# Tuning a minibinder against a phage tail terminator

The target is the tail terminator from unclassified Zierdtviridae.

Target sequence: MSEWHGAPYPDFEKVVGTLLRPLVAYDEHIGNFLVAGYDQIAATMEEGTPFITILKRGGPIDPDDFTAYPLIEVSCWGKSRPVAVKAETDVLGLMMSAAATEVDGALIDSVEDLTGSEEVNLENPDDRCVTRMFRLGFRPQYPD

Starting binder sequence: HPPPEVPQEEFERVMAEVRRILKEDGDAKAAGRELSKFMRENPDRFNDEQIDRAFLLMKAIIRLGQEQAQ

In silico complex, binder last:
Amino acid sequence: MSEWHGAPYPDFEKVVGTLLRPLVAYDEHIGNFLVAGYDQIAATMEEGTPFITILKRGGPIDPDDFTAYPLIEVSCWGKSRPVAVKAETDVLGLMMSAAATEVDGALIDSVEDLTGSEEVNLENPDDRCVTRMFRLGFRPQYPD
Amino acid sequence: HPPPEVPQEEFERVMAEVRRILKEDGDAKAAGRELSKFMRENPDRFNDEQIDRAFLLMKAIIRLGQEQAQ
Repeated sequence: MSEWHGAPYPDFEKVVGTLLRPLVAYDEHIGNFLVAGYDQIAATMEEGTPFITILKRGGPIDPDDFTAYPLIEVSCWGKSRPVAVKAETDVLGLMMSAAATEVDGALIDSVEDLTGSEEVNLENPDDRCVTRMFRLGFRPQYPD
Repeated sequence: HPPPEVPQEEFERVMAEVRRILKEDGDAKAAGRELSKFMRENPDRFNDEQIDRAFLLMKAIIRLGQEQAQ
């Protein structure tokens, strides 16, 4: 596979994980869905604290300035819906305040909340996992 | 040398098995562990649609497990 993008980008999921880390009790309560798995998520919910999963999707790279715009899916899991929704509210606050800040040595160029423009699924009002979708902007990392 | 994507037929068989454990046995823990094992044993082998479906199934499993724990 060629690297047609031409420049290194940060680990988007790790950067978001660092940004959102204050919202969970332990390092093990935040991470990629595929790594966390059932036992880890379930154990957190039994304790009554939130678990946060972060999943990076693809996204375009601006051909002029090479800013990458990954879609980042953040899911908040709670023992009850109020726990999950509170975590979601806190996620929204931290994510929307992150534009033009540096996390893990990576500048977060922009943050766009896509959930507000796409209808939140209300078919499961007792859903104890609520998801927000964000589009973030990351410029290529520059060596010091 | 990247690992090939999980064949769709294999993915569907596992998803159906997980759903069967959940529905027939009513055993959210066993269903969740089976799904998690499948995903962890196949790193970097899932496309976006497969990941979406696994995520939705895990949500259903976790919700049922919470109801069973009450």

Every complex described here is a computed model, and every binding outcome is a prediction rather than a measurement.

## Round 1

The binder's R33 forms a salt bridge with target D39, while its M58 rests on target F33 and Y38 and its K59 on target W77 and C129. What does R33→Y/M58→P/K59→E do?

It is predicted to weaken binding greatly, and no reliable bound arrangement emerges. Proline probably distorts helix 3 and tyrosine cannot keep the salt bridge, but the three effects cannot be separated. The starting sequence remains the working design.

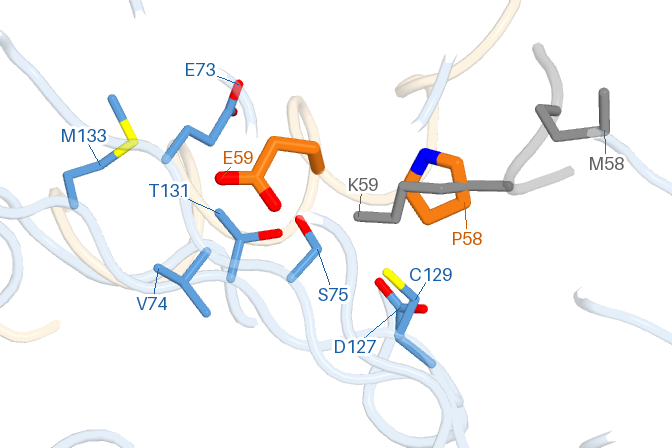
M58→P/K59→E overlaid on the earlier pose near target E73, S75 and C129, with old side chains gray, new ones orange and target residues blue. Only one of the repeated predictions is pictured each time, with dashes for its possible hydrogen bonds; the text counts only contacts that most of the models share.

## Round 2

Binder R40 hydrogen-bonds to the backbone of target V35 and A36. On helix 3, A54 grazes target F33, F55 lies against target F33 and W77, and Q66 meets target M45, G78 and R128. How does R40→M/A54→V/F55→L/Q66→N fare?

Predicted binding weakens, and the binder's placement becomes uncertain. Lost hydrogen bonds or the shorter reach of leucine and asparagine could be responsible.

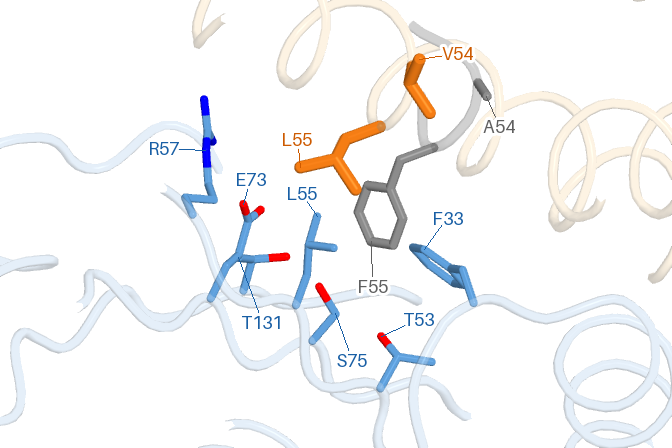
A54→V/F55→L beside target F33, L55 and E73.

## Round 3

Binder A28 and G32 only brush target Y38, while R40 bonds to the backbone of the target loop just before it. What follows from A28→Y/G32→L/R40→N?

A large weakening is predicted, with no trustworthy pose to inspect. The bulkier residues may crowd target Y38, and asparagine may be too short to reach the loop.

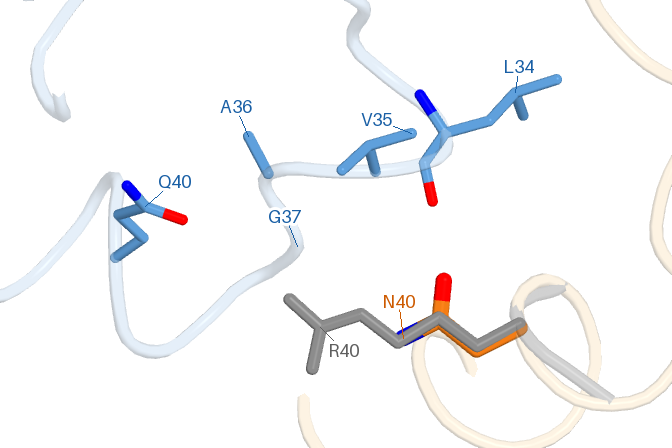
R40→N overlaid on the earlier pose near target L34, V35 and A36.

## Round 4

What happens with R40→M alone, at the binder position that hydrogen-bonds to target V35 and A36?

This edit is predicted to weaken binding and leaves the pose unsettled. Methionine has much of arginine's length but cannot donate side-chain hydrogen bonds, which suggests that those bonds matter. It could also account for the loss in round 2.

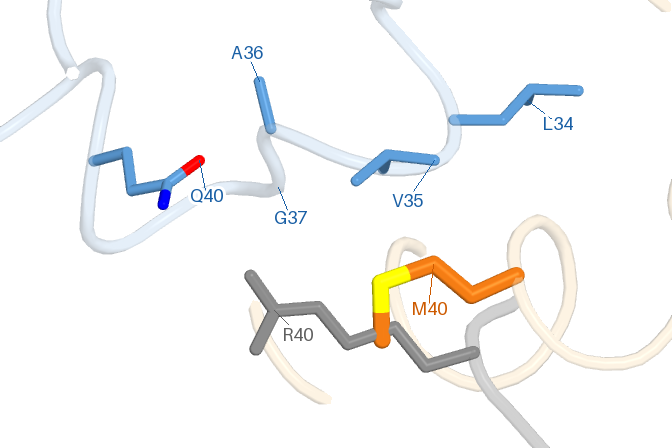
R40→M beside target V35, A36 and G37.

## Round 5

Binder G32 lightly touches target Y38, R33 pairs with target D39, and R63 just reaches target N124. Where does G32→F/R33→F/R63→Q lead?

Binding is expected to be far weaker, and the model offers no dependable contacts. A ring in place of glycine may leave too little room for target Y38, while phenylalanine at binder position 33 forfeits the charge pair.

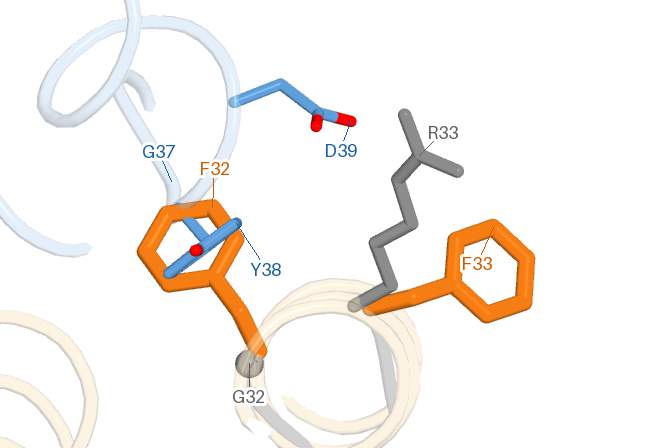
G32→F/R33→F overlaid on the earlier pose near target G37, Y38 and D39.

## Round 6

P43, in a binder loop, has no lasting contact with the target. Binder K59 lies on target W77 and C129, and R63 skims target N124. What comes of P43→V/K59→I/R63→N?

The trio is predicted to strengthen binding greatly, and this variant becomes the working design. V43 settles on target L34, I59 keeps the lysine's partners, and N63 hydrogen-bonds to target R128. Binder F46, I51 and F55 also gain contacts with target L34, R57 and C129, respectively. Isoleucine plausibly suits the nonpolar tryptophan and cysteine better than a charged residue does, though no single edit can take the credit.

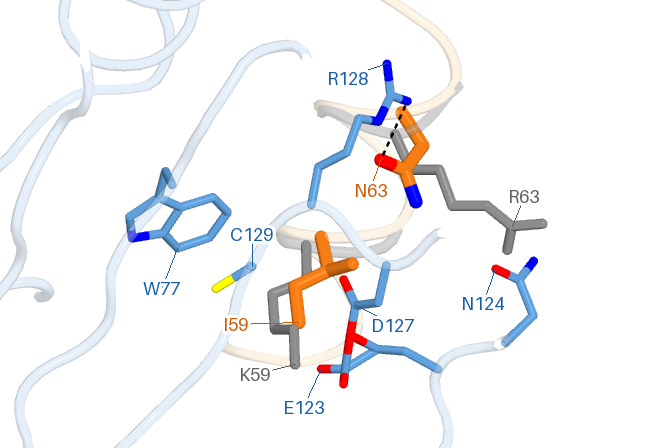
K59→I/R63→N beside target W77, N124, R128 and C129.

## Round 7

Binder V43 now sits against target L34. How does the interface respond to V43→W?

Modeled binding weakens sharply. W43 only grazes target E13 and V35, and distant contacts disappear, including the salt bridge from binder D48 to target R57 and the packing of binder M58 on target W77. The large ring seems to shift the whole binder.

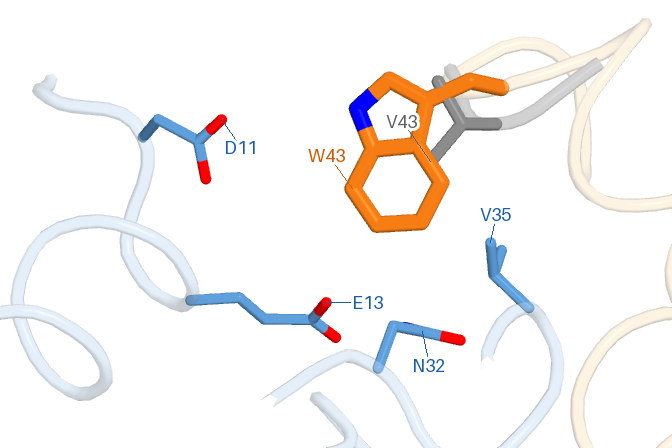
V43→W near target E13, N32 and V35, with the old binder overlaid on the new pose.

## Round 8

Binder F55 covers target F33, S75, W77 and C129. What is the effect of F55→M?

The edit is predicted to weaken binding severely. M55 retains only a faint touch on target W77, and new packing between binder R40 and target V35 does not compensate. Methionine apparently gives up the ring's broad contact without offering strong polar interactions in exchange.

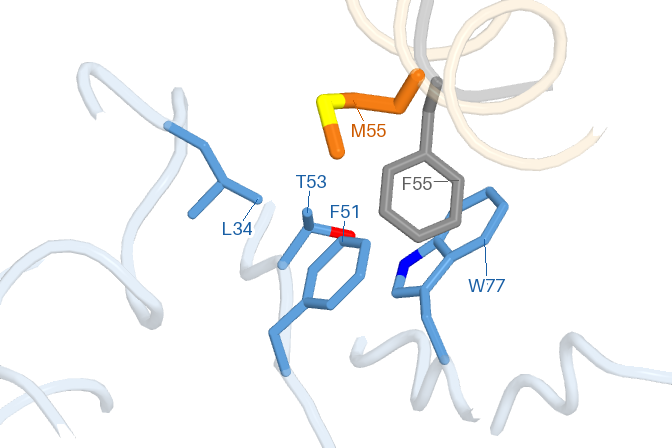
F55→M near target L34, T53 and W77, with the old binder overlaid on the new pose.

## Round 9

On helix 2, binder M39 nestles against target F33 and L34. What does M39→S bring?

Predicted binding is much weaker. S39 still touches target L34 and hydrogen-bonds to its backbone, and binder R40 gains a bond to the backbone of target A36, but position 39 no longer reaches target F33. The added hydrogen bonds seem a poor trade for covering that hydrophobic ring.

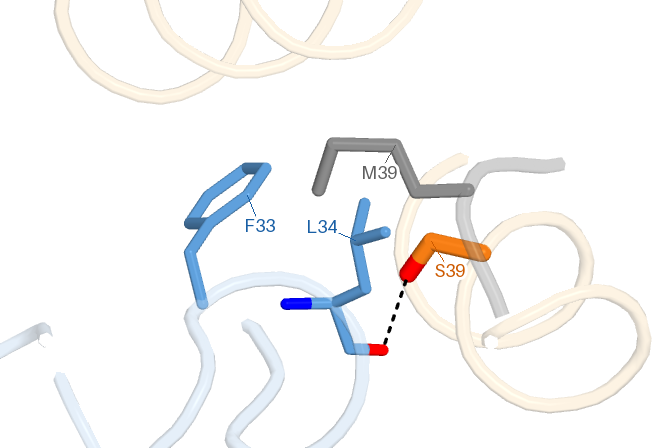
M39→S beside target F33 and L34.

## Round 10

Binder M58 lies among three aromatic target residues, F33, Y38 and W77. How does M58→F turn out?

It is predicted to strengthen binding and joins the working design. F58 keeps all three partners and adds target I41, probably because a broad, rigid ring fills this hydrophobic site more fully. Elsewhere, binder D48 gains a backbone hydrogen bond with target R57 and binder I59 reaches target N124, while binder F46 and I62 lose their packing on target L34 and I41, respectively.

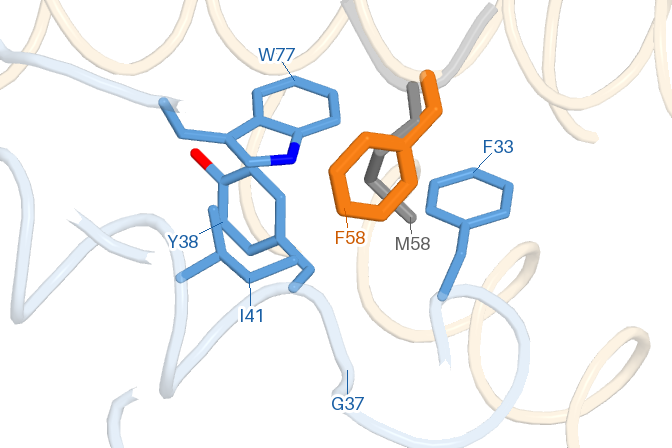
M58→F among target F33, Y38, I41 and W77.

## Round 11

Binder F46 brushes target L34, F55 spans target F33, S75, W77 and C129, and binder L56 has no steady partner. What results from F46→M/F55→E/L56→V?

The prediction is a steep weakening, without a credible pose. One plausible cause is glutamate at position 55, which removes the ring's packing and brings a negative charge near target E73.

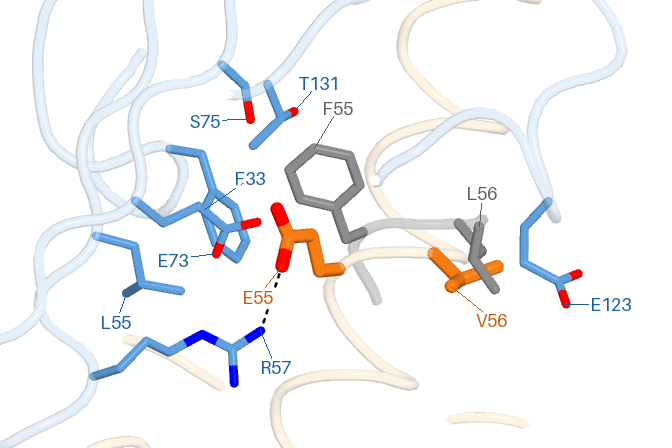
F55→E/L56→V beside target F33, E73, S75 and E123.

## Round 12

Binder D44 makes no regular contact, I51 leans on target L55 and R57, F55 covers the patch around target F33 and W77, and N63 now only skims target N124, D126 and R128. What about D44→Q/I51→Q/F55→A/N63→Q?

Together they are predicted to weaken binding greatly, and the binder cannot be placed with confidence. Removing hydrophobic bulk from neighboring helical turns, at 51 and 55, is a likely reason.

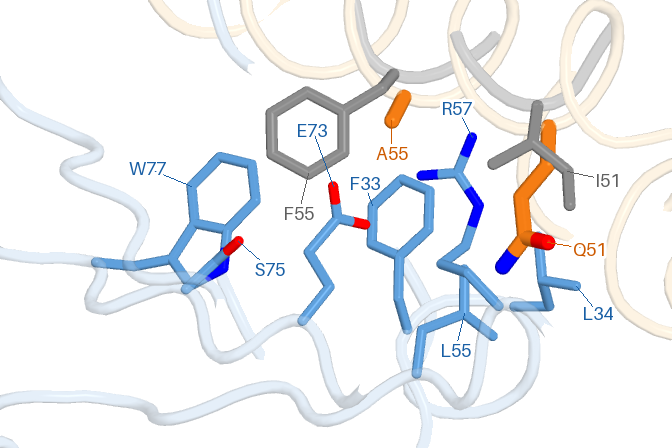
I51→Q/F55→A overlaid on the earlier pose near target F33, L55, R57 and W77.

## Round 13

Binder A54 and E67 lack steady contacts, F55 rests on target F33, S75, W77 and C129, and I62 meets target Y38, A42, M45 and W77. What does A54→M/F55→K/I62→M/E67→D produce?

Predicted binding strengthens, and all four edits enter the working design. K55 still lies on target F33, but also forms a salt bridge with target E73 and hydrogen bonds with target S75 and T131. M62 adds target I41, D67 pairs with target R128, and M54 grazes target L34. Binder N63 and Q66 gain hydrogen bonds to target R128 and the backbone of target A42, respectively.

Lysine may fit because its hydrocarbon stem packs while its tip reaches polar groups on the target's strands. The gain, however, belongs to the set as a whole.

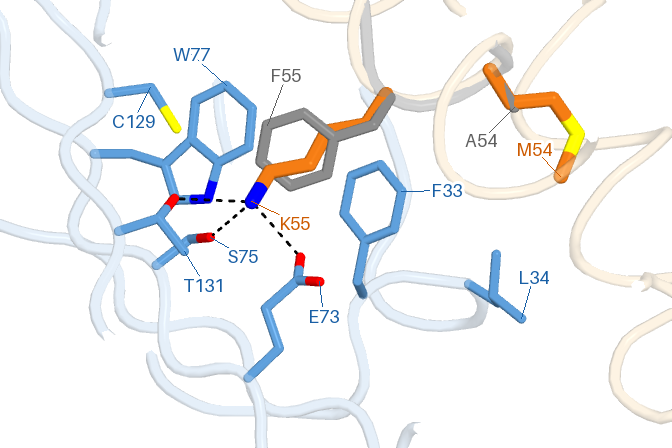
A54→M/F55→K beside target F33, L34, E73, S75 and T131.

## Round 14

Binder L56 now rests against target E123. Does L56→F move the prediction either way?

Predicted binding is about the same, so leucine stays. F56 makes only slight contact with target E123, and binder V43 slips off target L34. This position appears peripheral, with little for a larger ring to cover.

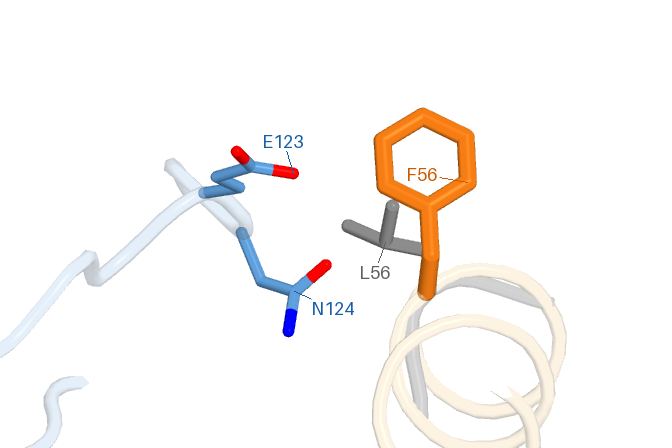
L56→F beside target E123 and N124.

## Round 15

Binder I61 is one of several residues surrounding target Y38. What happens with I61→V?

Computed binding is essentially unchanged, and the working design keeps isoleucine. V61 still reaches target Y38, so the extra methyl group seems dispensable. Binder V43 again loses its contact with target L34 at no evident cost.

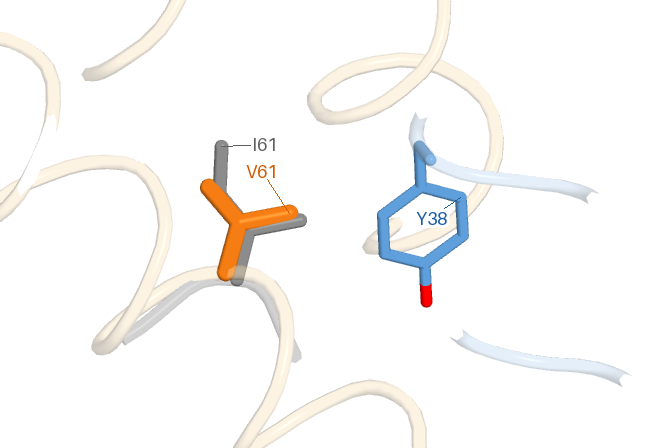
I61→V beside target Y38.

## Round 16

Binder S36 sits against target G37 and hydrogen-bonds to the backbone of target Y38. How does S36→M compare?

It is predicted to weaken binding sharply. M36 touches target A36, G37 and Y38, but the hydrogen bond is gone. Binder R33 loses its packing on target D39, binder D48 loses its backbone bond with target R57, and binder D52 comes close to the similarly charged target E73. This tight spot probably needs a small polar residue, with extra bulk disturbing contacts well beyond it.

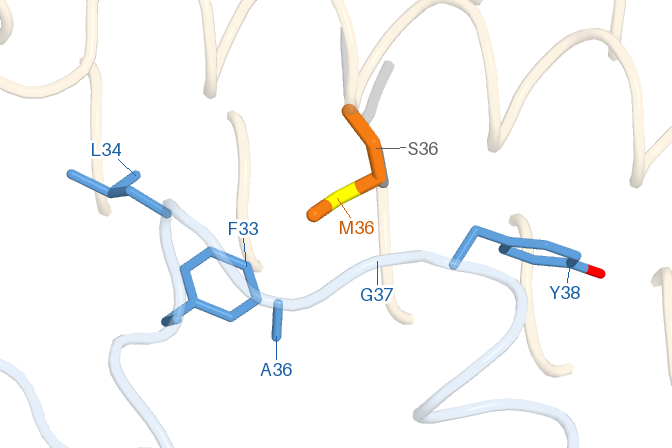
S36→M beside target A36, G37 and Y38.

## Round 17

Binder K55 engages target F33, E73, S75 and T131, I59 lies on target W77, D126 and C129, and N63 hydrogen-bonds to target D126 and R128. What is the result of K55→R/I59→L/N63→H?

The combination is predicted to weaken binding. R55 keeps the packing and salt bridge but loses the bonds to target S75 and T131, L59 trades target D126 for N124, and H63 hydrogen-bonds only to target R128. Binder Q66 and A69 also lose contacts with target A42 and E46, respectively. The thinner hydrogen-bond network may explain the decline.

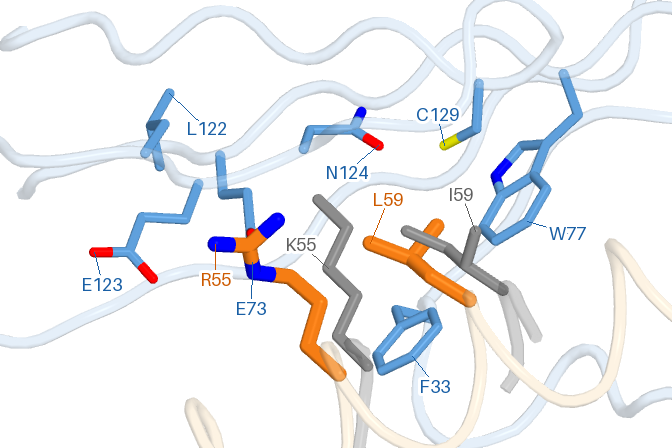
K55→R/I59→L beside target F33, E73, W77 and C129.

## Round 18

Binder K55 combines packing on target F33, a salt bridge to target E73 and hydrogen bonds to target S75 and T131. What does K55→Q do by itself?

Predicted binding holds roughly level, and lysine is retained. Q55 preserves the packing and both hydrogen bonds without a charge, although binder I59 and N63 lose their contacts with target D126. The salt bridge therefore looks dispensable when the other interactions at position 55 survive.

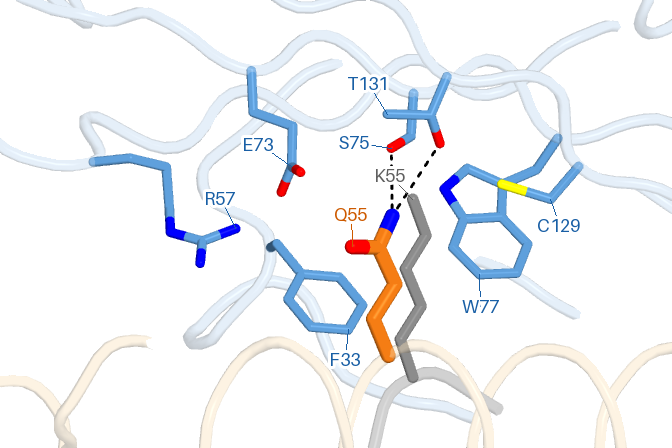
K55→Q beside target F33, E73, S75 and T131.

## Round 19

Binder D52 forms a salt bridge with target R57, I59 contacts target W77, D126 and C129, and N63 bonds to target D126 and R128. How does D52→N/I59→L/N63→Y fare?

Weaker binding is predicted, so the edits are dropped. N52 makes a hydrogen bond in place of the salt bridge, L59 loses target D126, and Y63 leans on target R128 without hydrogen bonding. Binder Q66 and A69 lose the same contacts as in round 17. Both rounds alter positions 59 and 63, which suggests that this pair helps seat the end of helix 3.

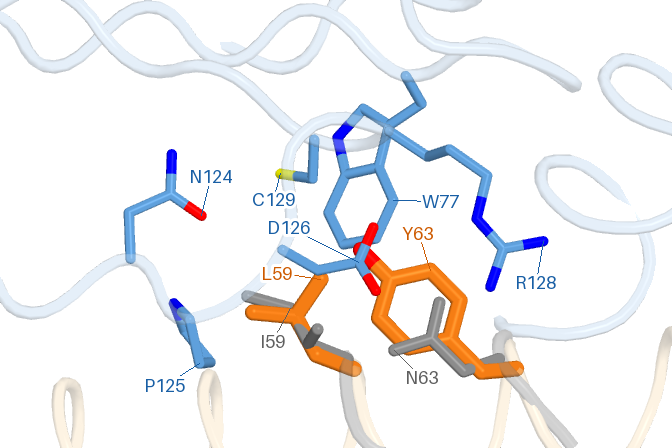
I59→L/N63→Y beside target W77, D126, R128 and C129.

## What this target wants from a binder

The best design comes from round 13 and carries P43→V/A54→M/F55→K/M58→F/K59→I/I62→M/R63→N/E67→D. It is predicted to bind far more strongly than the starting design, through a confidently modeled interface.

Final binder sequence: HPPPEVPQEEFERVMAEVRRILKEDGDAKAAGRELSKFMRENVDRFNDEQIDRMKLLFIAIMNLGQDQAQ

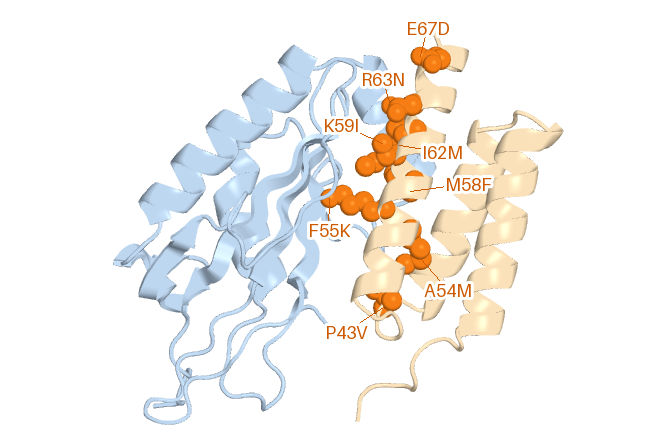
The whole final complex, with the target pale blue, the binder pale orange and side chains that differ from the start shown as orange spheres.

The predictions favor a hydrophobic center on binder helix 3, where F58, I59, I61 and M62 together cover target F33, Y38, I41, M45 and W77. Phenylalanine at 58 is the only improvement isolated by a single edit. At binder position 55, they favor lysine or glutamine, each able to lie on target F33 while hydrogen-bonding to target S75 and T131. Phenylalanine is workable there, whereas methionine fares badly.

On binder helix 2, the models prefer a small hydrogen-bonding residue at 36, a long hydrophobic one at 39 and arginine at 40, all facing the target stretch from F33 to Y38. Polar contacts surround this center: binder R33 with target D39, binder D48 and D52 with target R57, and binder N63 and D67 with target R128. Their individual contributions remain untested. Binder positions 56 and 61 tolerate the modest hydrophobic swaps tried.

The predictions argue against methionine at binder positions 36 or 40, serine at 39 and tryptophan at 43. With less certainty, because the edits come in groups, they also discourage bulk at binder position 32, proline within helix 3, a negative charge at 55 and aromatic rings at 33 or 63.